Designing an antibody Fv against a Microvirga DUF6894 protein

The target is a DUF6894 domain-containing protein from Microvirga, and the sequence used here may represent just one domain of it. The binding site is a mostly helical surface that mixes leucines and histidines with charged side chains.

Target sequence: MPKYFFNIVLDGQSTLDGLGQPFPDEITARAHARHLTLLLADRCRDPMNSFVAVSGMDGRLIFKVAFQPSETQT

Starting design: VH: EVQLVQSGGDLVQPGGSLRLSCAVSGFTYNYDLRTWVRQAPGRGLEWVSLIYDTGRAYYADSVKGRFTISRDNSKNTLYLQMNSLRVEDTAVYYCARYALENIDGEFFAYWGQGTLVTVSS VL: DIQMTQSPSALSASVGDRVTITCQASQDIDDALNWYQQKPGKAPKLLIYDAAILQTGVPSRFSGGGSGTDFTFTISSLQPEDIATYYCHQLHYYPWTFGQGTKVELK

A model of the two together, with the target as the first chain:
């Protein structure tokens, strides 16, 4: 299975994924990135500068998943 | 295998208090969310509260100000303190844990067995 | 609050039938939708997460689809052990709301 790296950016500060994890495709890798944004959502103060950046073995960015606001805006 | 074992359900009078416990067994070292979900007899599921590993908590409007969720990470236990209980709080209460499994990175939801809270005169 | 509307509320089907349940969100929830199975006297069990991803150990006759506001859950060939109530659940915005449930019975 292809290996993906999930680098977490919170409020402009990066935590790099040095190990990576295998997933069968980008759909499942994106789901994993979304779950990271869900589980870490309370740490996010600035959604505009917060995301999970997903890259492959070659180090190229494949996609980002943004942190979402925790509640509906009124 | 991760297991959630609940305790603390009882019969109480309106206006009374009760504390529910949910002990998580098995190794847990990922970020997680822990929740309480209730189900009144013959009814559907209703989310009650959740708490992050940091201790930040959210509540349904129906329980705000009366219920307090907490967690003790050193004991790996989730609590729900219920005060000012009303007849409409009668339900089976489930705890649930949402987490990523480290080895496969798979998303899991683990549920306790449920505990009955009955509020009546 | 995001309202989740399931259809139908109940259904009867025979063993081997294809069963389809729909769930509609009042706002766009992307893919953040889970499907749970609940048997009488038991806790809910997660079957499908992120609209379409089958949980490990769940039989392949279960599937899900959709995104945004319109979601489907399908049992391709109903088995006797699939008799349960099924719930959709959105995890995009607090409060995390459930659909009202769909009771599946044998005809």

Binder residues carry H: for the heavy chain or L: for the light chain, while target residues have no prefix, so H35 is a target histidine. Numbering runs sequentially along each chain and follows no antibody scheme. All structures here, and all verdicts on whether a substitution helps, hurts or leaves binding alone, come from computation and not from measurement.

In the starting model, H:L33, H:L100, H:F107 and L:W96 together cover H32, H35, L36, L38 and L39. CDR-H1 and CDR-H2 meet the stretch from L40 to R43, while L:D30 and L:D31 form salt bridges with R34. Each mutant is made from, and compared with, the working design, meaning the best one so far.

1. What happens with H:Y52K/H:F107Y, in CDR-H2 and CDR-H3? The mutant is predicted to bind worse and is set aside. Originally H:Y52 lies against A41 and D42, and H:F107 against H35 and L38. The mutant cannot be placed reliably on the target, so its contacts are unknown. Trading one ring for a charged chain and adding a hydroxyl to the other could each disturb the fit, but their effects cannot be separated.

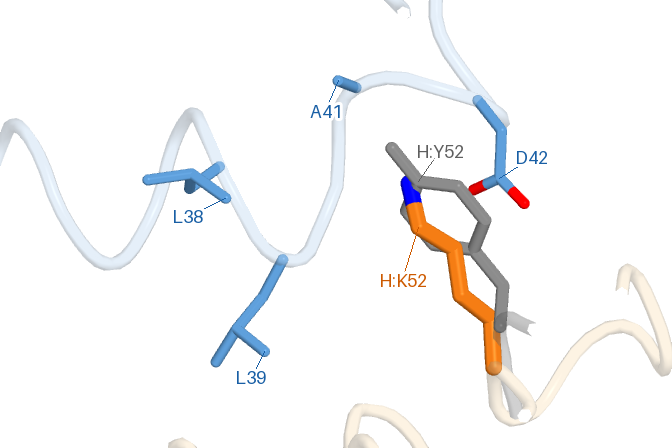
H:Y52K is shown near target L38, L39, A41 and D42, with the old side chain gray, the new one orange and the target's residues blue. Only one of the repeated predictions is pictured each time, with dashes for its possible hydrogen bonds; only those that persist from model to model count as bonds in the text.

2. How does H:N102L, in CDR-H3, compare? It scores about level with the working design and is not kept. The asparagine only grazes Q21, whereas the leucine makes a backbone hydrogen bond to it, as does neighboring H:I103. H:Y52 also gains a hydrogen bond to the L38 backbone, but H:G105 loses its backbone bond to H32. The loop seems to exchange one anchorage for another without net benefit.

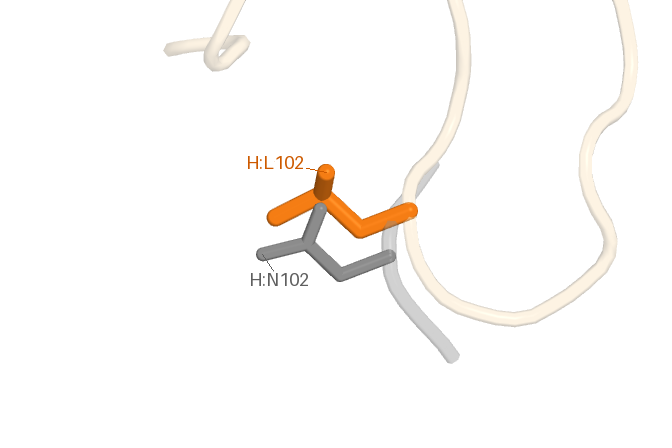
H:N102L is shown with no target residue close enough to be drawn.

3. What comes of H:L100H/L:D30T, in CDR-H3 and CDR-L1? The result is a predicted loss, and the pair is dropped. H:L100 normally nestles among H32, H35, L36 and L39, and L:D30 pairs with R34. The mutant yields no dependable binding arrangement. A polar ring in a largely nonpolar nook and the removal of a complementary charge are both plausible causes, though neither is tested alone.

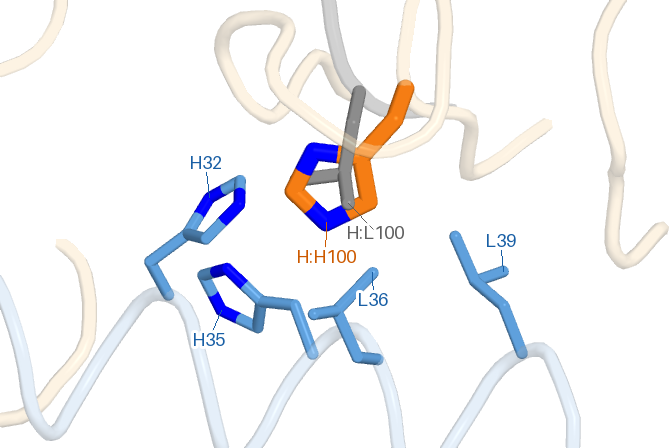
H:L100H is shown with target H32, H35, L36 and L39.

4. Does H:Y98F, in CDR-H3, make a difference? Predicted binding is essentially unchanged, so the tyrosine stays. Either ring only brushes L39, which suggests that the hydroxyl contributes little to the interface.

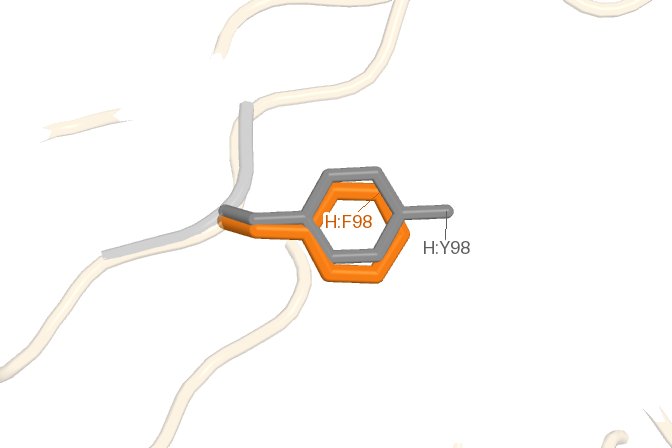
H:Y98F is shown without target residues, since none lies close enough.

5. What is the effect of H:D53F/H:T54S, both in CDR-H2? The two designs score about the same, and the pair is not adopted. H:D53 has a salt bridge with R43 but also sits near the like charge of D42. Phenylalanine has no lasting target contact, so the attraction and repulsion vanish together and may cancel. Serine at H:54 makes less surface contact than threonine but preserves the hydrogen bond to D42.

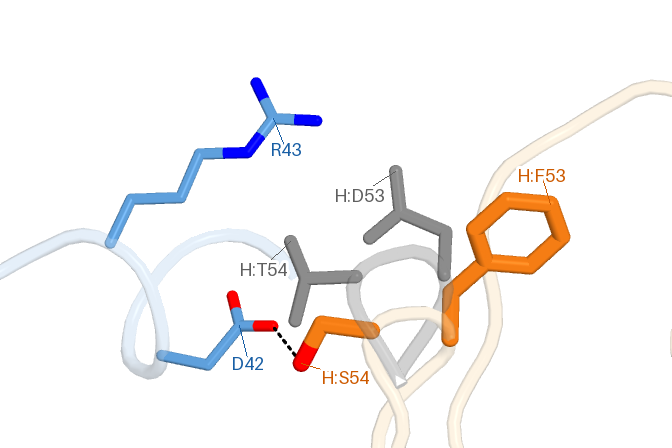
H:D53F and H:T54S are shown with target D42 and R43.

6. How does H:D53H/L:Y93R, in CDR-H2 and CDR-L3, fare? It brings no clear predicted gain or loss and is left behind. Histidine gives up the R43 salt bridge and only skims D42. In the light chain, tyrosine's contact with T72 gives way to arginine's faint contact with Q68 and P69, while elsewhere H:Y52 gains a hydrogen bond to the L38 backbone. Once again, the aspartate at H:53 appears dispensable.

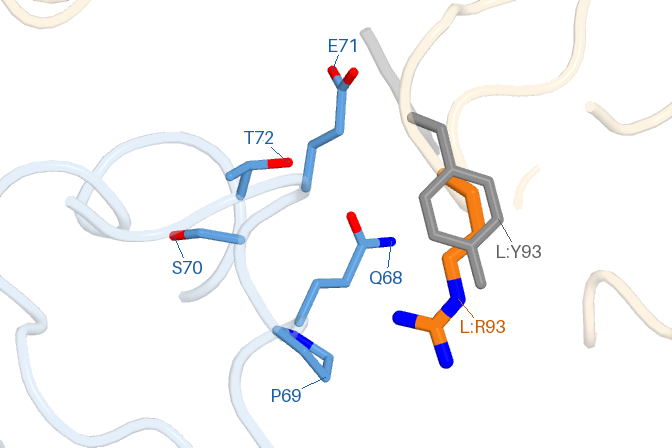
L:Y93R is shown beside the target stretch from Q68 to T72.

7. What does L:L91D, in CDR-L3, do? This mutant is predicted to bind far better and becomes the working design. The leucine hardly reaches L38, but the aspartate forms a salt bridge with R34. The likely explanation is that an underused nonpolar side chain is replaced by a negative charge well placed to meet the arginine. R34 already has acidic partners in the starting model, yet it appears to welcome one from this direction.

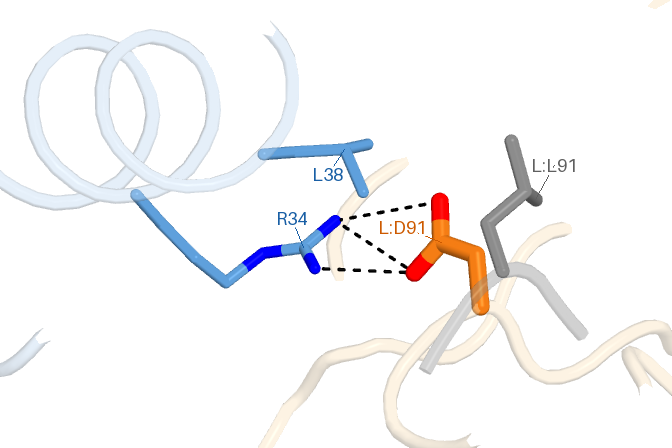
L:L91D is shown with target R34 and L38.

8. What about L:H92Y, the next position along CDR-L3? Its predicted binding matches that of the working design, which stands. Both rings rest against Q68. Elsewhere, H:Y58 gains contact with E71 and L:D31 forms a salt bridge with R30, while H:F107 loses touch with L38 and L:D50 with R34. These shifts appear to balance.

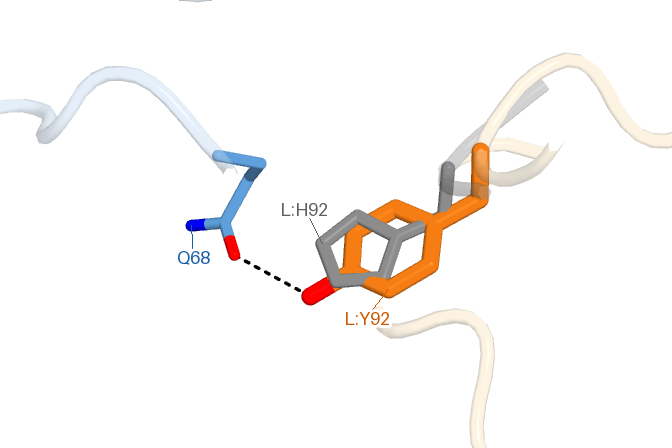
L:H92Y is shown with target Q68.

9. How does the complex respond to L:A32G, in CDR-L1? The substitution is predicted to destabilize it, so alanine is retained. The alanine sits against R34, whereas glycine scarcely meets it, and a new contact between H:Y58 and E71 does not make up the difference. The methyl group probably helps support the arginine side chain, and glycine may also loosen the loop.

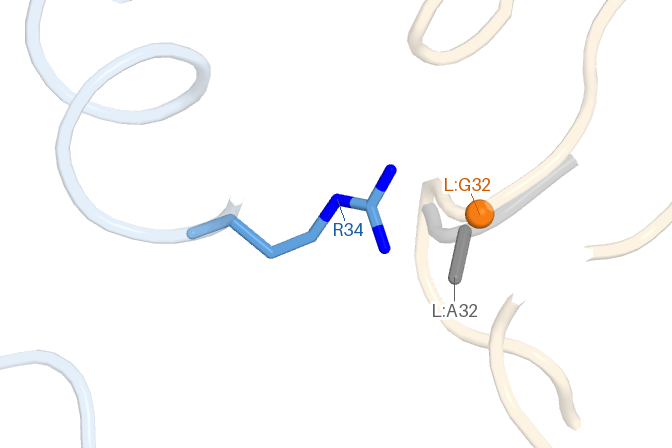
L:A32G is shown with target R34.

10. Where does H:L33R/H:T54R, in CDR-H1 and CDR-H2, leave the design? It scores far below the working design and is discarded. H:L33 contacts L38 and L39, but its replacement keeps only L38. At H:54, the hydrogen bond to D42 disappears and the new arginine presses against the like-charged R43. H:F107 and L:W96 also lose contact with L38. Placing a charge on the leucine patch and creating repulsion at its edge could both be costly, and their shares are unknown.

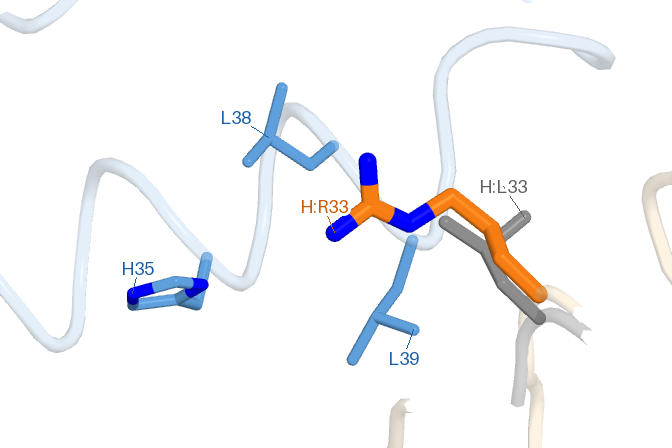
H:L33R is shown with target H35, L38 and L39.

11. What follows from L:I53F, in CDR-L2? A large predicted loss follows, and isoleucine stays. The isoleucine lies against I27 and T28. Phenylalanine keeps these contacts and extends to A31, while H:Y52 loses a contact with L39 across the interface. The contacts alone do not explain so large a drop, although the bulky ring may shift how the Fv sits on the helix.

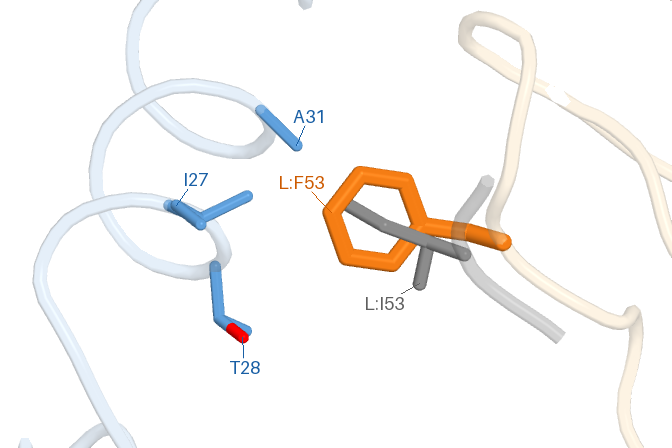
L:I53F is shown with target I27, T28 and A31.

12. How does H:Y58K, in CDR-H2, measure up? It is superior by the score and is carried forward alongside L:L91D. The tyrosine forms a hydrogen bond to S70, while the lysine instead bonds to the backbone of E71 and lies against Q73. Elsewhere, H:Y31 gains contact with L39 and H:F107 loses it with L38. A long, flexible hydrogen-bond donor may suit the target's polar C-terminal tail better than a rigid ring does.

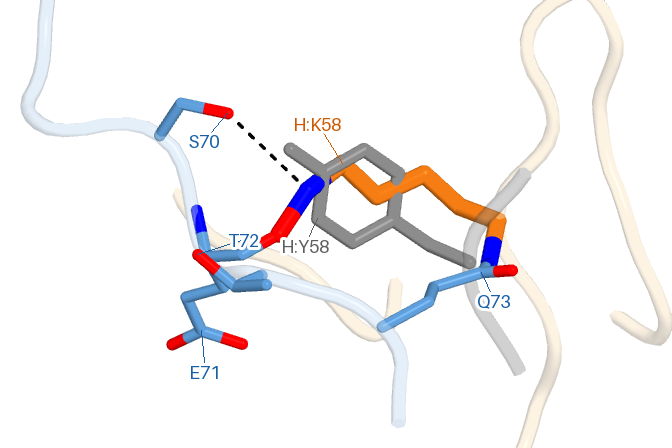
H:Y58K is shown with target S70, E71, T72 and Q73.

13. Does H:Y31M/L:H92L, in CDR-H1 and CDR-L3, alter the prediction? It makes no appreciable difference, and neither substitution is kept. Methionine retains tyrosine's contacts with L39 and L40 but not with R43. Leucine rests on Q68 as histidine does, while L:D50 loses its close contact with R34. Neither position seems to need a ring, and L:92 has now accepted both tyrosine and leucine.

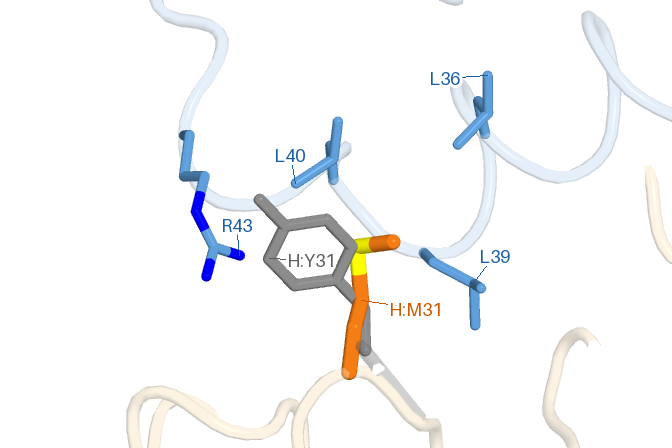
H:Y31M is shown with target L36, L39, L40 and R43.

14. What is the result of L:Y49H, in the light-chain framework? The mutant scores on a par with the working design and is not taken further. Both side chains lie against H35, so the smaller ring apparently supplies the same useful surface.

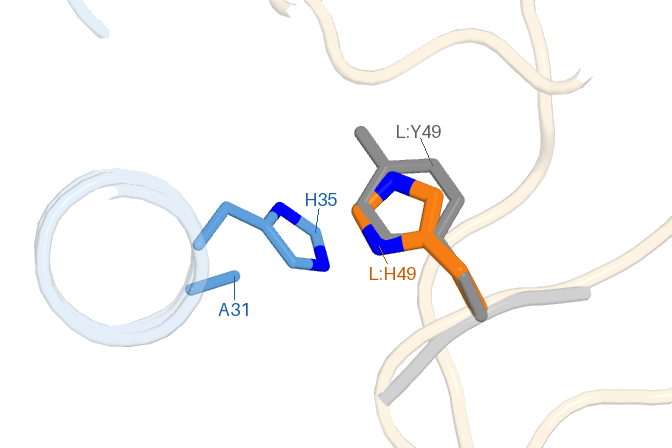
L:Y49H is shown with target A31 and H35.

15. How does H:D32E, in CDR-H1, perform? The predicted effect is neutral, and aspartate remains. Either acid makes only marginal contact with L39. Its neighbors adjust, with H:Y31 gaining L36 and H:L33 losing L38, but the extra length finds no new partner of its own.

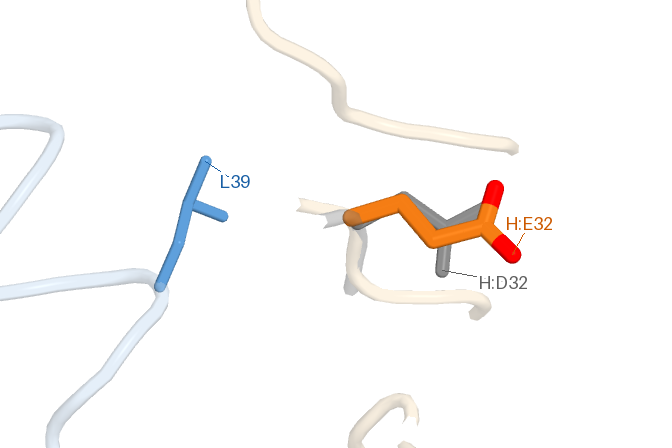
H:D32E is shown with target L39.

16. What happens with H:Y52Q, in CDR-H2? The mutant is inferior by the score, so tyrosine is kept. Its ring spans A41 and D42, whereas glutamine meets only D42, and H:Y31 also loses contact with L39. The broad aromatic face probably covers this part of the helix better than a slender polar chain can. That reading also fits the predicted loss for the pair containing H:Y52K.

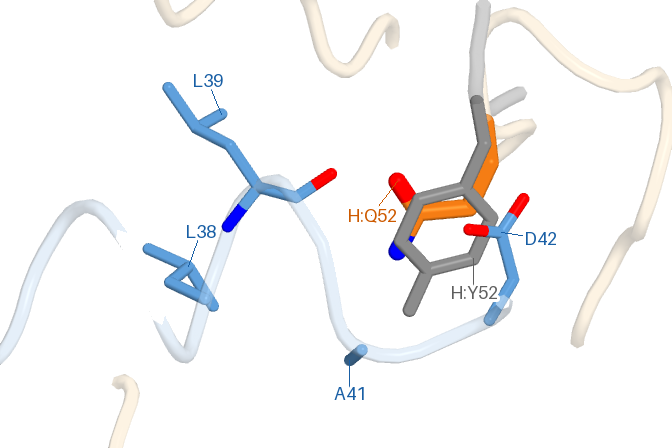
H:Y52Q is shown with target L38, L39, A41 and D42.

17. What does H:D104T/H:F107W, both in CDR-H3, bring? The pair is predicted to stabilize the complex and joins the working design. H:D104 has only glancing contact with F23, while threonine makes a backbone hydrogen bond to Q21. H:F107 by now contacts just H35, but tryptophan covers H35, L38 and L39. Meanwhile, L:D50 loses some contact with R34 and L:H92 leaves Q68. Fuller coverage of the leucines and an anchored loop may both help, though neither substitution can be credited alone.

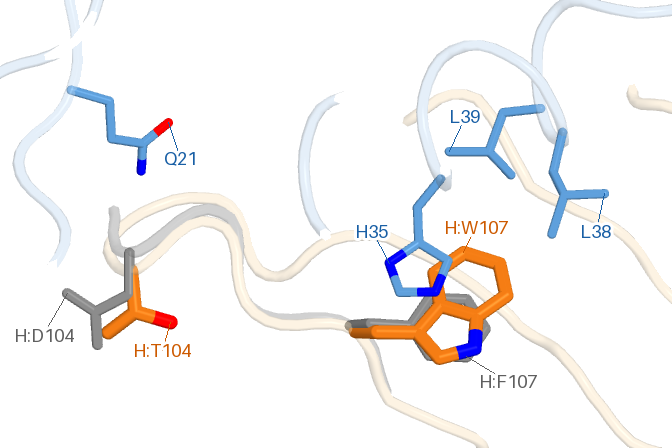
H:D104T and H:F107W are shown with target Q21, H35, L38 and L39.

The best design overall carries H:Y58K/H:D104T/H:F107W/L:L91D. It is predicted to bind far better than the starting design, and its interface is modelled with confidence.

Final design: VH: EVQLVQSGGDLVQPGGSLRLSCAVSGFTYNYDLRTWVRQAPGRGLEWVSLIYDTGRAKYADSVKGRFTISRDNSKNTLYLQMNSLRVEDTAVYYCARYALENITGEWFAYWGQGTLVTVSS VL: DIQMTQSPSALSASVGDRVTITCQASQDIDDALNWYQQKPGKAPKLLIYDAAILQTGVPSRFSGGGSGTDFTFTISSLQPEDIATYYCHQDHYYPWTFGQGTKVELK

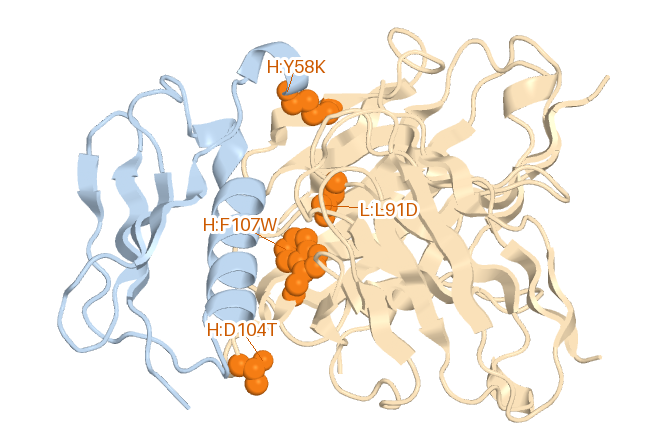
The whole final complex is shown with the target pale blue, the binder pale orange and the side chains that differ from the start as orange spheres.

So what does this target want from a binder? The predictions favor acidic partners for R34, most clearly aspartate at L:91, with alanine at L:32 lying alongside the arginine. In the final model, L:D50 also pairs with R34, and L:D30 pairs with R30. Over H35, L38 and L39, they favor nonpolar cover from H:L33, H:L100 and H:W107, although each of these positions changes only as part of a pair.

Around that center, the predictions favor tyrosine at H:52 against A41 and D42, and isoleucine at L:53 against I27 and T28. A small hydroxyl side chain at H:54 maintains a hydrogen bond to D42, and CDR-H3 adds backbone bonds to Q21 and H32. Lysine is preferred to tyrosine at H:58, though its contacts with the tail are not a firm feature of the final model. There appears to be more freedom at H:31, H:53, L:49 and L:92.

The predictions argue against glycine at L:32, phenylalanine at L:53 and slender polar side chains at H:52. More tentatively, because the evidence comes from paired substitutions, they discourage charged or polar replacements for the leucines at H:33 and H:100, and a positive charge next to R43.